Client: Which surface of the target, an N4 Gp49/Sf6 Gp66 family protein, does this nanobody cover?

Target: MKLPAEFKPNTEIQEMMEELGCTGKRVKPQDIVDRIEEIDFQTVTLAGNKFMYCGIKMKGGFVVVGKPATCIDPENWRDQIGRQVSFNNTFEEIYKLEAYRKMSA

Starting nanobody: QVQLQESGGGLVQPGGSLRLSCAASGSLSKFFEVGWYRQAPGKQRELVAAIVIRGRPDYADSVKGRFTISRDNAKNTVYLQMNSLKPEDTAVYYCTATRILSMDQYWGQGTQVTVSS

The two are predicted to dock like this:
């Protein structure tokens, strides 16, 4: 099942991976995944809409929480899609941090 | 290309147990989430159980306490232990896996579980 349009993954991470690969300062997404210690989710209701947050704890204790997943139409909410979208949003933040570190070093 | 192959389905009496297995042709470590769906005749496919990488399992309310999902990364296999089976658990059970980041979803061919006296 493909994600609904409201839940499509952010394409910026794909563009960053291609750019970094071309420069030879590569951040491999699997290296980040291998350092994940824990993934957790929490859904809250704010102003009548559901928002699912994903927290990712990295080895060493650093925790990142990205933009939550939400639906424009609450009737389209599905927990599985919420997990996919919120995880990808949080992973994108981690990837940006790692890419910045490698390009600034 | 990941292929998923289910096994362990069959006919069982109410109150019985079955263990479903899903063998993956590639490494399970590349998946964000693995799980089981089921579809009974004339009904929509529904989530039974899912487990996120480095996360906690999630279960449908109708199976909580009776079913347990687990994964063995060394064997690239996902399991569904089904206890205290009821006639309403009768369905084709599908193994599914969602690739990390891209969220591409892969499905097995399904295995029939029938709970009847």
């Amino acid at each position: 099942m493909k994600l609904p349009a409201e839940f499509k993954p952010n394409t910026e991470i794909q563009e960053m991976m291609e750019e970094l690969g071309c420069t030879g300062k590569r951040v491999k997404p699997q290296d980040i995944v291998d350092r994940i210690e824990e993934i957790d989710f929490q859904t809250v209701t704010l102003a009548g809409n559901k928002f699912m947050y994903c927290g990712i704890k990295m080895k060493g204790g650093f925790v990142v929480v990205g933009k939550p997943a939400t639906c424009i139409d609450p009737e389209n909410w599905r927990d599985q899609i919420g997990r996919q979208v919120s995880f990808n949003n949080t992973f994108e933040e981690i990837y940006k941090l790692e890419a910045y570190r490698k390009m600034s070093a | 290309q990941v292929q998923l192959q289910e096994s362990g389905g069959g006919l069982v009496q109410p109150g019985g147990s079955l263990r479903l297995s899903c063998a993956a042709s590639g490494s399970l470590s590349k998946f964000f989430e693995v799980g089981w769906y089921r579809q009974a005749p004339g009904k929509q496919r529904e989530l039974v159980a899912a487990i996120v990488i480095r996360g906690r399992p999630d279960y449908a309310d109708s199976v909580k306490g009776r079913f347990t999902i687990s994964r063995d990364n060394a064997k690239n296999t996902v399991y569904l232990q089904m206890n205290s089976l009821k006639p309403e658990d009768t369905a084709v059970y599908y193994c599914t896996a969602t690739r990390i980041l891209s969220m591409d979803q892969y499905w097995g061919q399904g295995t029939q579980v029938t709970v009847s006296s």

Consultant: It covers helical surfaces around the target's Val33 and Phe87, plus a strand running from Glu37 to Phe41. Numbering is sequential along each chain, with no antibody scheme. The structures and binding effects are a model's presumably reasonable guesses, not measurements.

Client: What happens if the nanobody takes two swaps, valine 52 to arginine and isoleucine 100 to threonine?

Consultant: Predicted affinity is far lower. Val52 in CDR2 rests on the target's Ile39 and Phe41, and Ile100 in CDR3 on its Val33 and Phe87. The design cannot be placed reliably, perhaps because both hydrophobic contacts receive polar side chains.

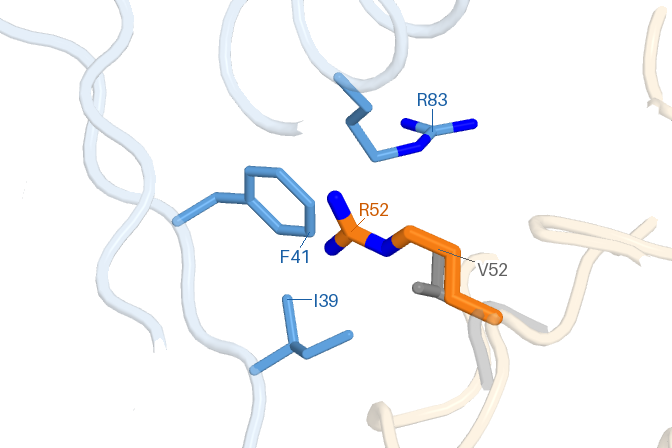
Valine 52 to arginine, overlaid on the parent's pose near target Ile39 and Phe41, with the old side chain gray, the new orange and target residues blue. Each close-up shows one of several predicted models, with close polar atoms joined by dashes; the description keeps to bonds found in a majority of the models.

Client: And phenylalanine 32 to histidine, in CDR1?

Consultant: It ranks far worse. Phe32 lies among the target's Phe41, Arg83, Gln84 and Phe87. Histidine leaves the pose uncertain; its smaller, polar ring probably fills that space poorly.

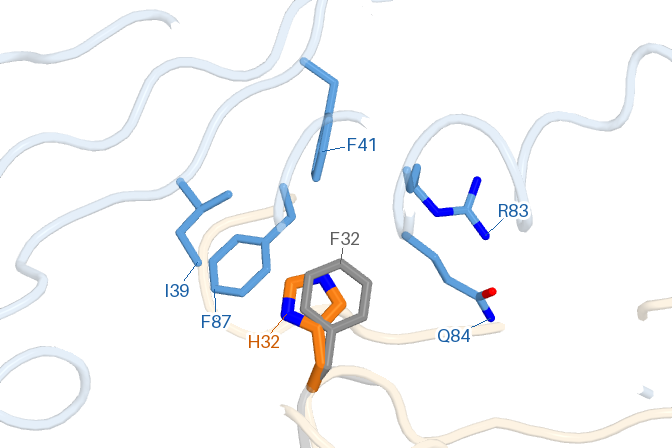
Phenylalanine 32 to histidine, overlaid on the parent's pose near target Phe41, Arg83, Gln84 and Phe87.

Client: What about leucine 101 to histidine?

Consultant: That is a poorer predicted binder. Leu101 in CDR3 meets the target's Pro29 and Phe91, which likely prefer a nonpolar partner. Histidine's own contacts cannot be read with confidence.

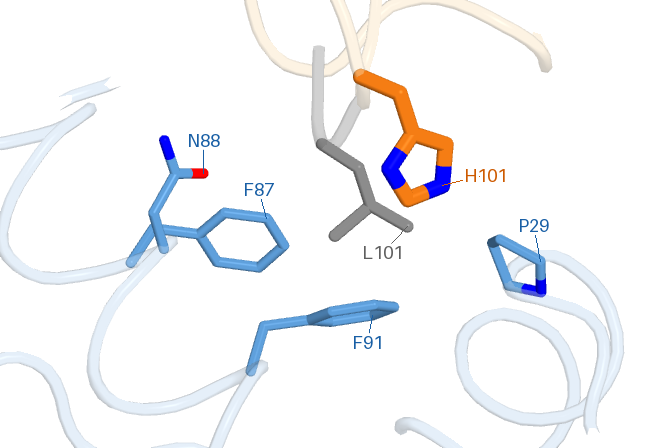
Leucine 101 to histidine, near target Pro29 and Phe91.

Client: Isoleucine 53 to valine with glycine 55 to leucine?

Consultant: The pair is predicted to impair binding greatly, and no dependable pose emerges. Both original CDR2 residues graze the target's Ile39, and Ile53 also its Val33. Valine may reach too little, or leucine may crowd the strand.

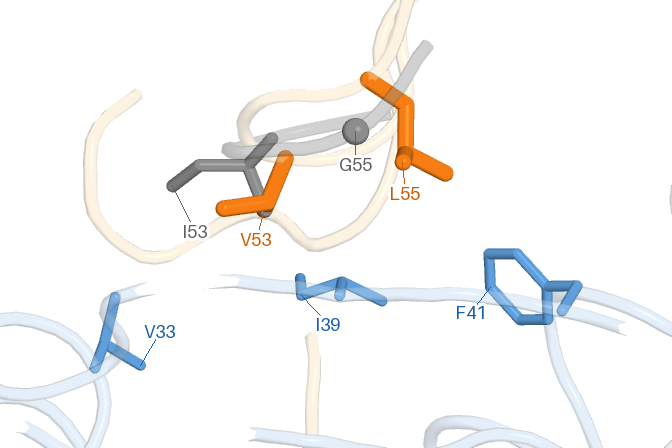
Isoleucine 53 to valine and glycine 55 to leucine, near target Val33 and Ile39.

Client: Valine 52 to tyrosine, methionine 103 to leucine and aspartate 104 to serine?

Consultant: This design ranks far lower, and its placement is unclear. Tyrosine may be too bulky for Val52's site. CDR3 also alters Met103's contact with the target's Gln84 and gives up Asp104's salt bridge to its Lys2, so blame cannot be assigned.

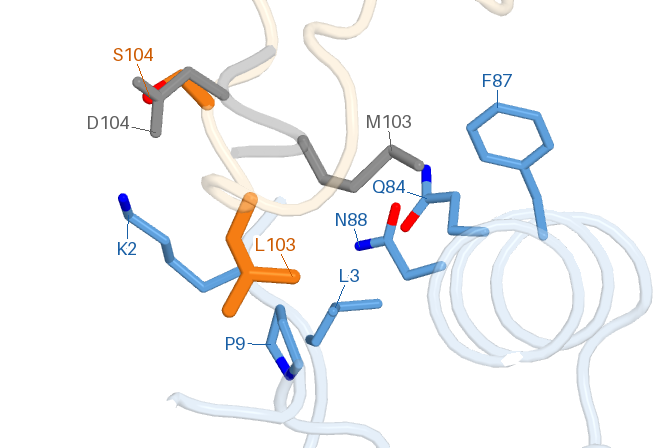
Methionine 103 to leucine and aspartate 104 to serine, overlaid on the parent's pose near target Lys2 and Gln84.

Client: How does glutamate 33 to tyrosine fare?

Consultant: Predicted affinity is much lower, with no trustworthy pose. Glu33 in CDR1 forms a hydrogen bond to the target's Gln80 and a salt bridge to its Arg83. Losing the negative charge is a likely cause.

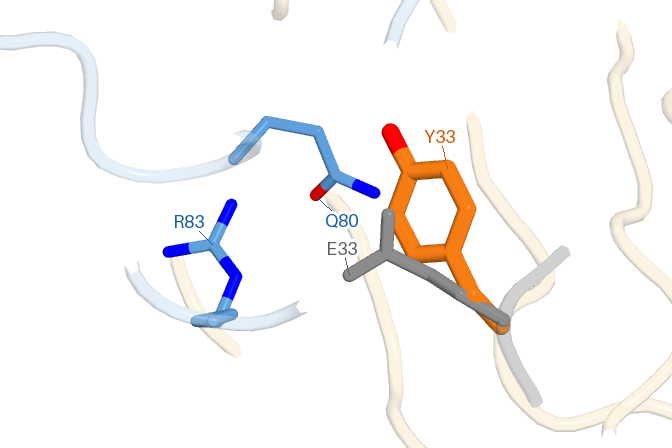
Glutamate 33 to tyrosine, near target Gln80 and Arg83.

Client: Isoleucine 53 to methionine?

Consultant: It is a better predicted binder and becomes the parent. Like isoleucine, methionine only brushes the target's Val33 and Ile39, so the contacts do not explain the gain.

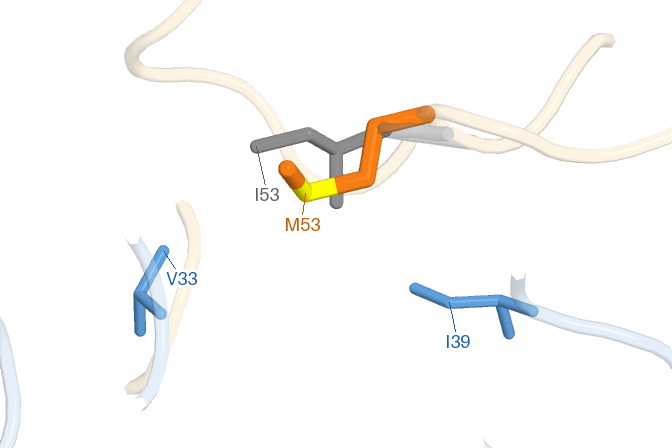
Isoleucine 53 to methionine, near target Val33 and Ile39.

Client: Then methionine 53 to phenylalanine with arginine 54 to lysine?

Consultant: This ranks higher, and both swaps carry forward. Where methionine made light contact, Phe53 settles against the target's Val33, Ile36, Ile39 and Phe87. Lys54 loses arginine's hydrogen bond to the target's Ile36 backbone, but keeps the backbone pairing with Ile39 and lies along residues 36 to 39. Fuller hydrophobic packing plausibly helps, though neither swap is isolated.

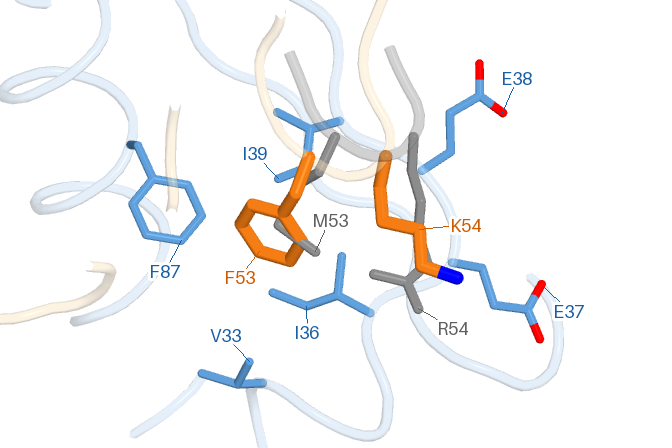
Methionine 53 to phenylalanine and arginine 54 to lysine, near target Val33, Ile36, Ile39 and Phe87.

Client: Arginine 56 to glutamate plus isoleucine 100 to valine?

Consultant: It is a far poorer predicted binder, with an unresolved pose. Arg56 in CDR2 forms a salt bridge with the target's Asp40, which glutamate could repel. Valine may also fall short of the target's Val33 and Phe87.

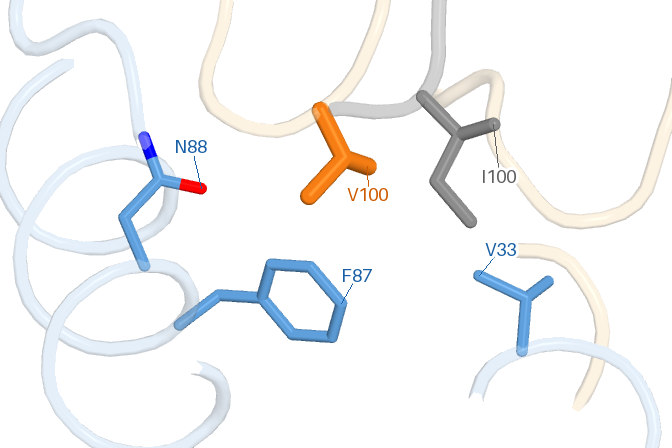
Isoleucine 100 to valine, overlaid on the parent's pose near target Val33 and Phe87.

Client: Glutamate 33 to histidine, valine 52 to isoleucine and leucine 101 to isoleucine?

Consultant: The design ranks much worse and cannot be positioned reliably. Histidine removes the acid facing the target's Arg83, a plausible cause. The isoleucines might also fit poorly, at 52 against the target's Ile39 and Phe41, and at 101 against its Pro29, Val33 and Phe91.

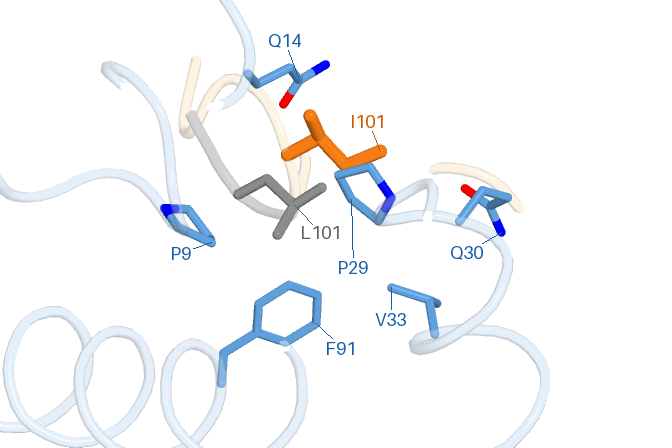
Leucine 101 to isoleucine, near target Pro29, Val33 and Phe91.

Client: Lysine 54 to tryptophan?

Consultant: That is predicted to impair binding severely. Tryptophan still touches the target's Ile36, Glu38 and Ile39, but loses Glu37 and the backbone hydrogen bond to Ile39. The nanobody shifts, and its Phe53 loses packing with the target's Val33, Ile36 and Ile39. The bulky ring seems to dislodge the loop.

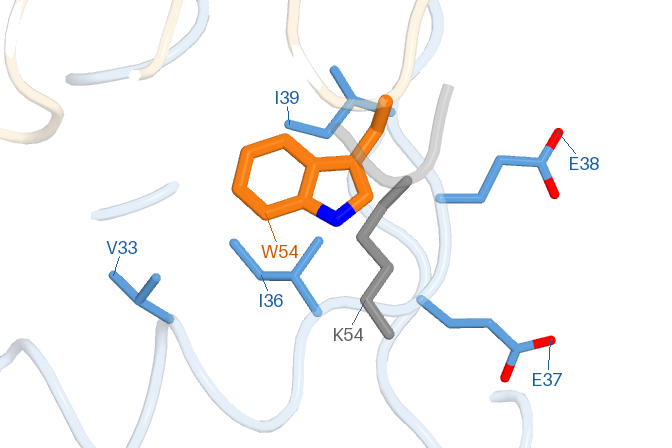
Lysine 54 to tryptophan, near target Ile36, Glu37, Glu38 and Ile39.

Client: Phenylalanine 53 to tyrosine, threonine 98 to lysine and glutamine 105 to leucine?

Consultant: Predicted affinity is far lower. Tyr53 only skims the hydrophobic patch Phe53 filled. In CDR3, Lys98 grazes the target's Gln80 and Gln84 as threonine did, while Leu105 loses a faint contact with Gln80. The pose moves, separating the binder's Lys54 from target Ile39, and its Met103 from target Gln84 and Phe87. Tyrosine's hydroxyl may suit the patch badly, but any of the swaps could contribute.

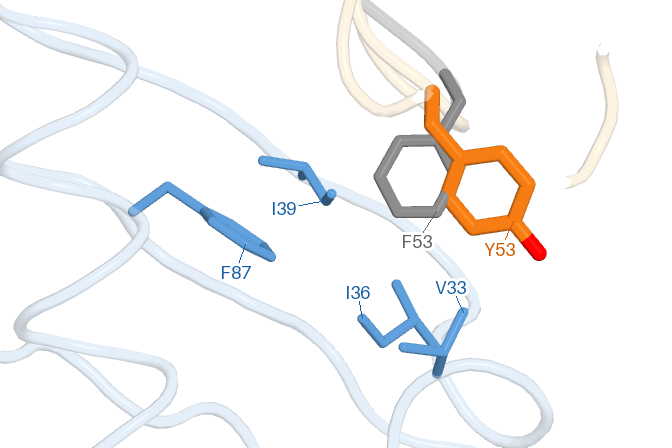
Phenylalanine 53 to tyrosine, near target Val33, Ile36, Ile39 and Phe87.

Client: Glutamate 33 to arginine, phenylalanine 53 to methionine and lysine 54 to leucine?

Consultant: This ranks far lower, with no credible placement. Arginine puts a positive charge where the target's Arg83 had an acidic partner. The other swaps may also loosen CDR2's hold around the target's Ile39.

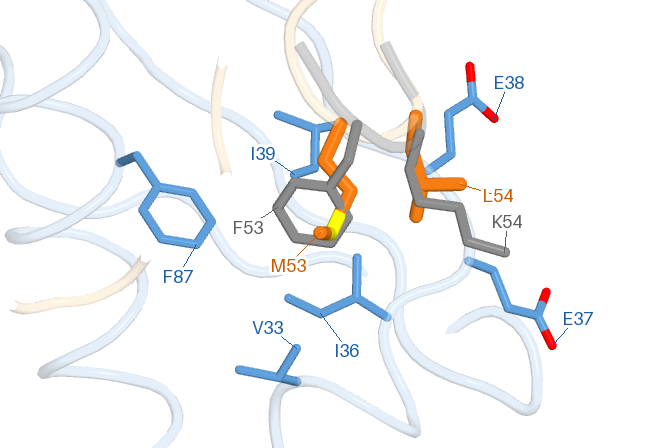
Phenylalanine 53 to methionine and lysine 54 to leucine, overlaid on the parent's pose near target Val33, Ile36 and Ile39.

Client: Glycine 55 to serine, arginine 56 to isoleucine and threonine 98 to isoleucine?

Consultant: Together they are predicted to improve binding, making this the parent. Ser55 sits against the target's Ile39 and hydrogen-bonds to its backbone, while Ile98 turns light contact with the target's Gln80 and Gln84 into packing. These gains apparently outweigh the losses: Ile56 has no lasting contact in place of the bridge to target Asp40, and the binder's Phe32 and Ile100 lose target Phe41 and Phe87, respectively.

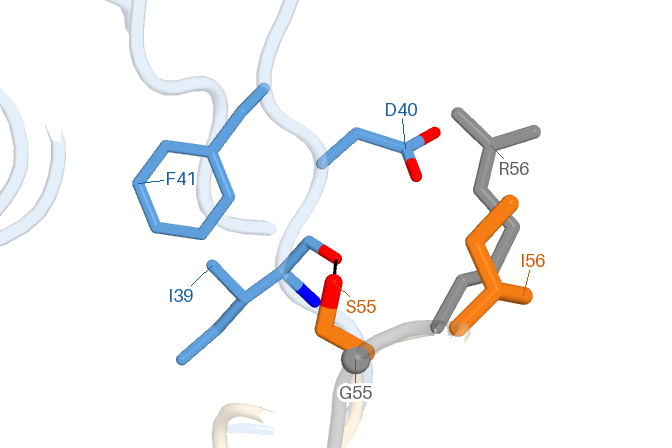
Glycine 55 to serine and arginine 56 to isoleucine, near target Ile39 and Asp40.

Client: Phenylalanine 32 to leucine with isoleucine 98 to threonine?

Consultant: It is a much poorer predicted binder, and the pose is doubtful. Both side chains shrink, probably thinning the packing against the target's Gln80, Arg83, Gln84 and Phe87.

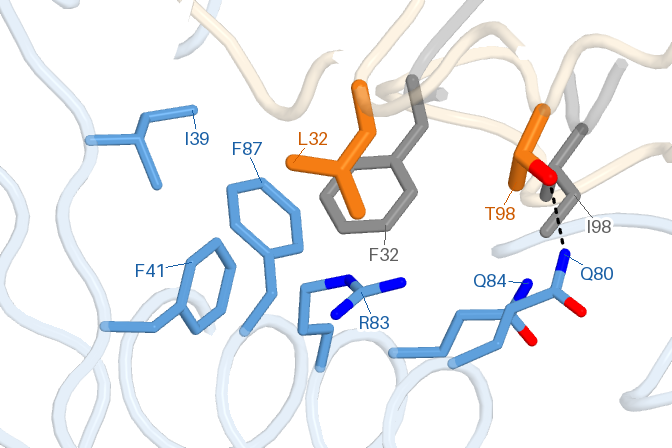
Phenylalanine 32 to leucine and isoleucine 98 to threonine, near target Gln80, Arg83, Gln84 and Phe87.

Client: Lysine 30 to glycine, phenylalanine 32 to leucine and isoleucine 56 to arginine?

Consultant: It ranks far worse. Positions 30 and 56 make no stable target contact before or after. Leu32 keeps the target's Phe87 but loses Arg83 and Gln84. As the nanobody shifts, its Ile100 regains target Phe87, but its Phe53 loses target Val33 and Phe87, and its Lys54 loses packing with target Ile39. The missing ring at 32 is a suspect, though not isolated.

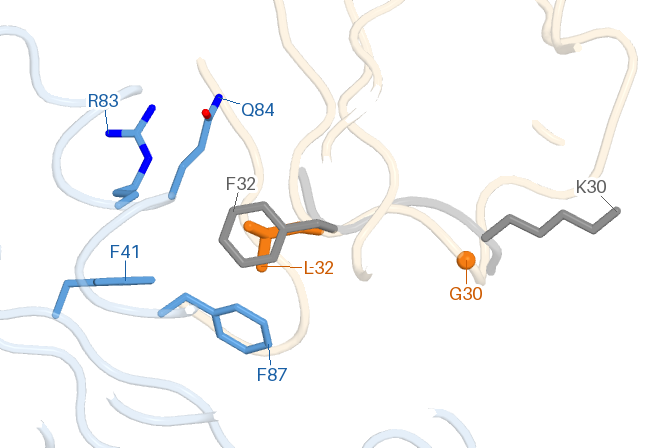
Lysine 30 to glycine and phenylalanine 32 to leucine, with target Arg83, Gln84 and Phe87.

Client: Which design is best overall?

Consultant: The one carrying Phe53, Lys54, Ser55, Ile56 and Ile98. It is a far better predicted binder than the start, with a moderately confident interface.

Final nanobody: QVQLQESGGGLVQPGGSLRLSCAASGSLSKFFEVGWYRQAPGKQRELVAAIVFKSIPDYADSVKGRFTISRDNAKNTVYLQMNSLKPEDTAVYYCTAIRILSMDQYWGQGTQVTVSS

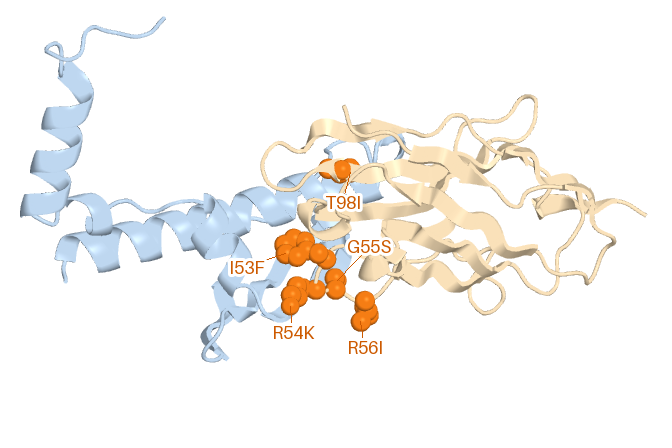
The final complex, with the target pale blue, the binder pale orange and the side chains that differ from the start as orange spheres.

Client: So what does this target want from a binder?

Consultant: The predictions favor phenylalanine at binder positions 32 and 53, both against the target's Phe87, and glutamate at 33 facing its Gln80 and Arg83. Along the target's strand, they favor a slender side chain such as lysine at 54, with backbone pairing to Ile39, and a small hydrogen-bonding residue at 55. Aliphatic side chains at 52, 98, 100 and 101 complete the packing, while the salt bridge from 56 appears dispensable.

They disfavor histidine at 32 or 101, tryptophan at 54 and losing the acid at 33. Combined swaps also suggest, less surely, avoiding leucine at 32, tyrosine at 53 and larger residues at 52.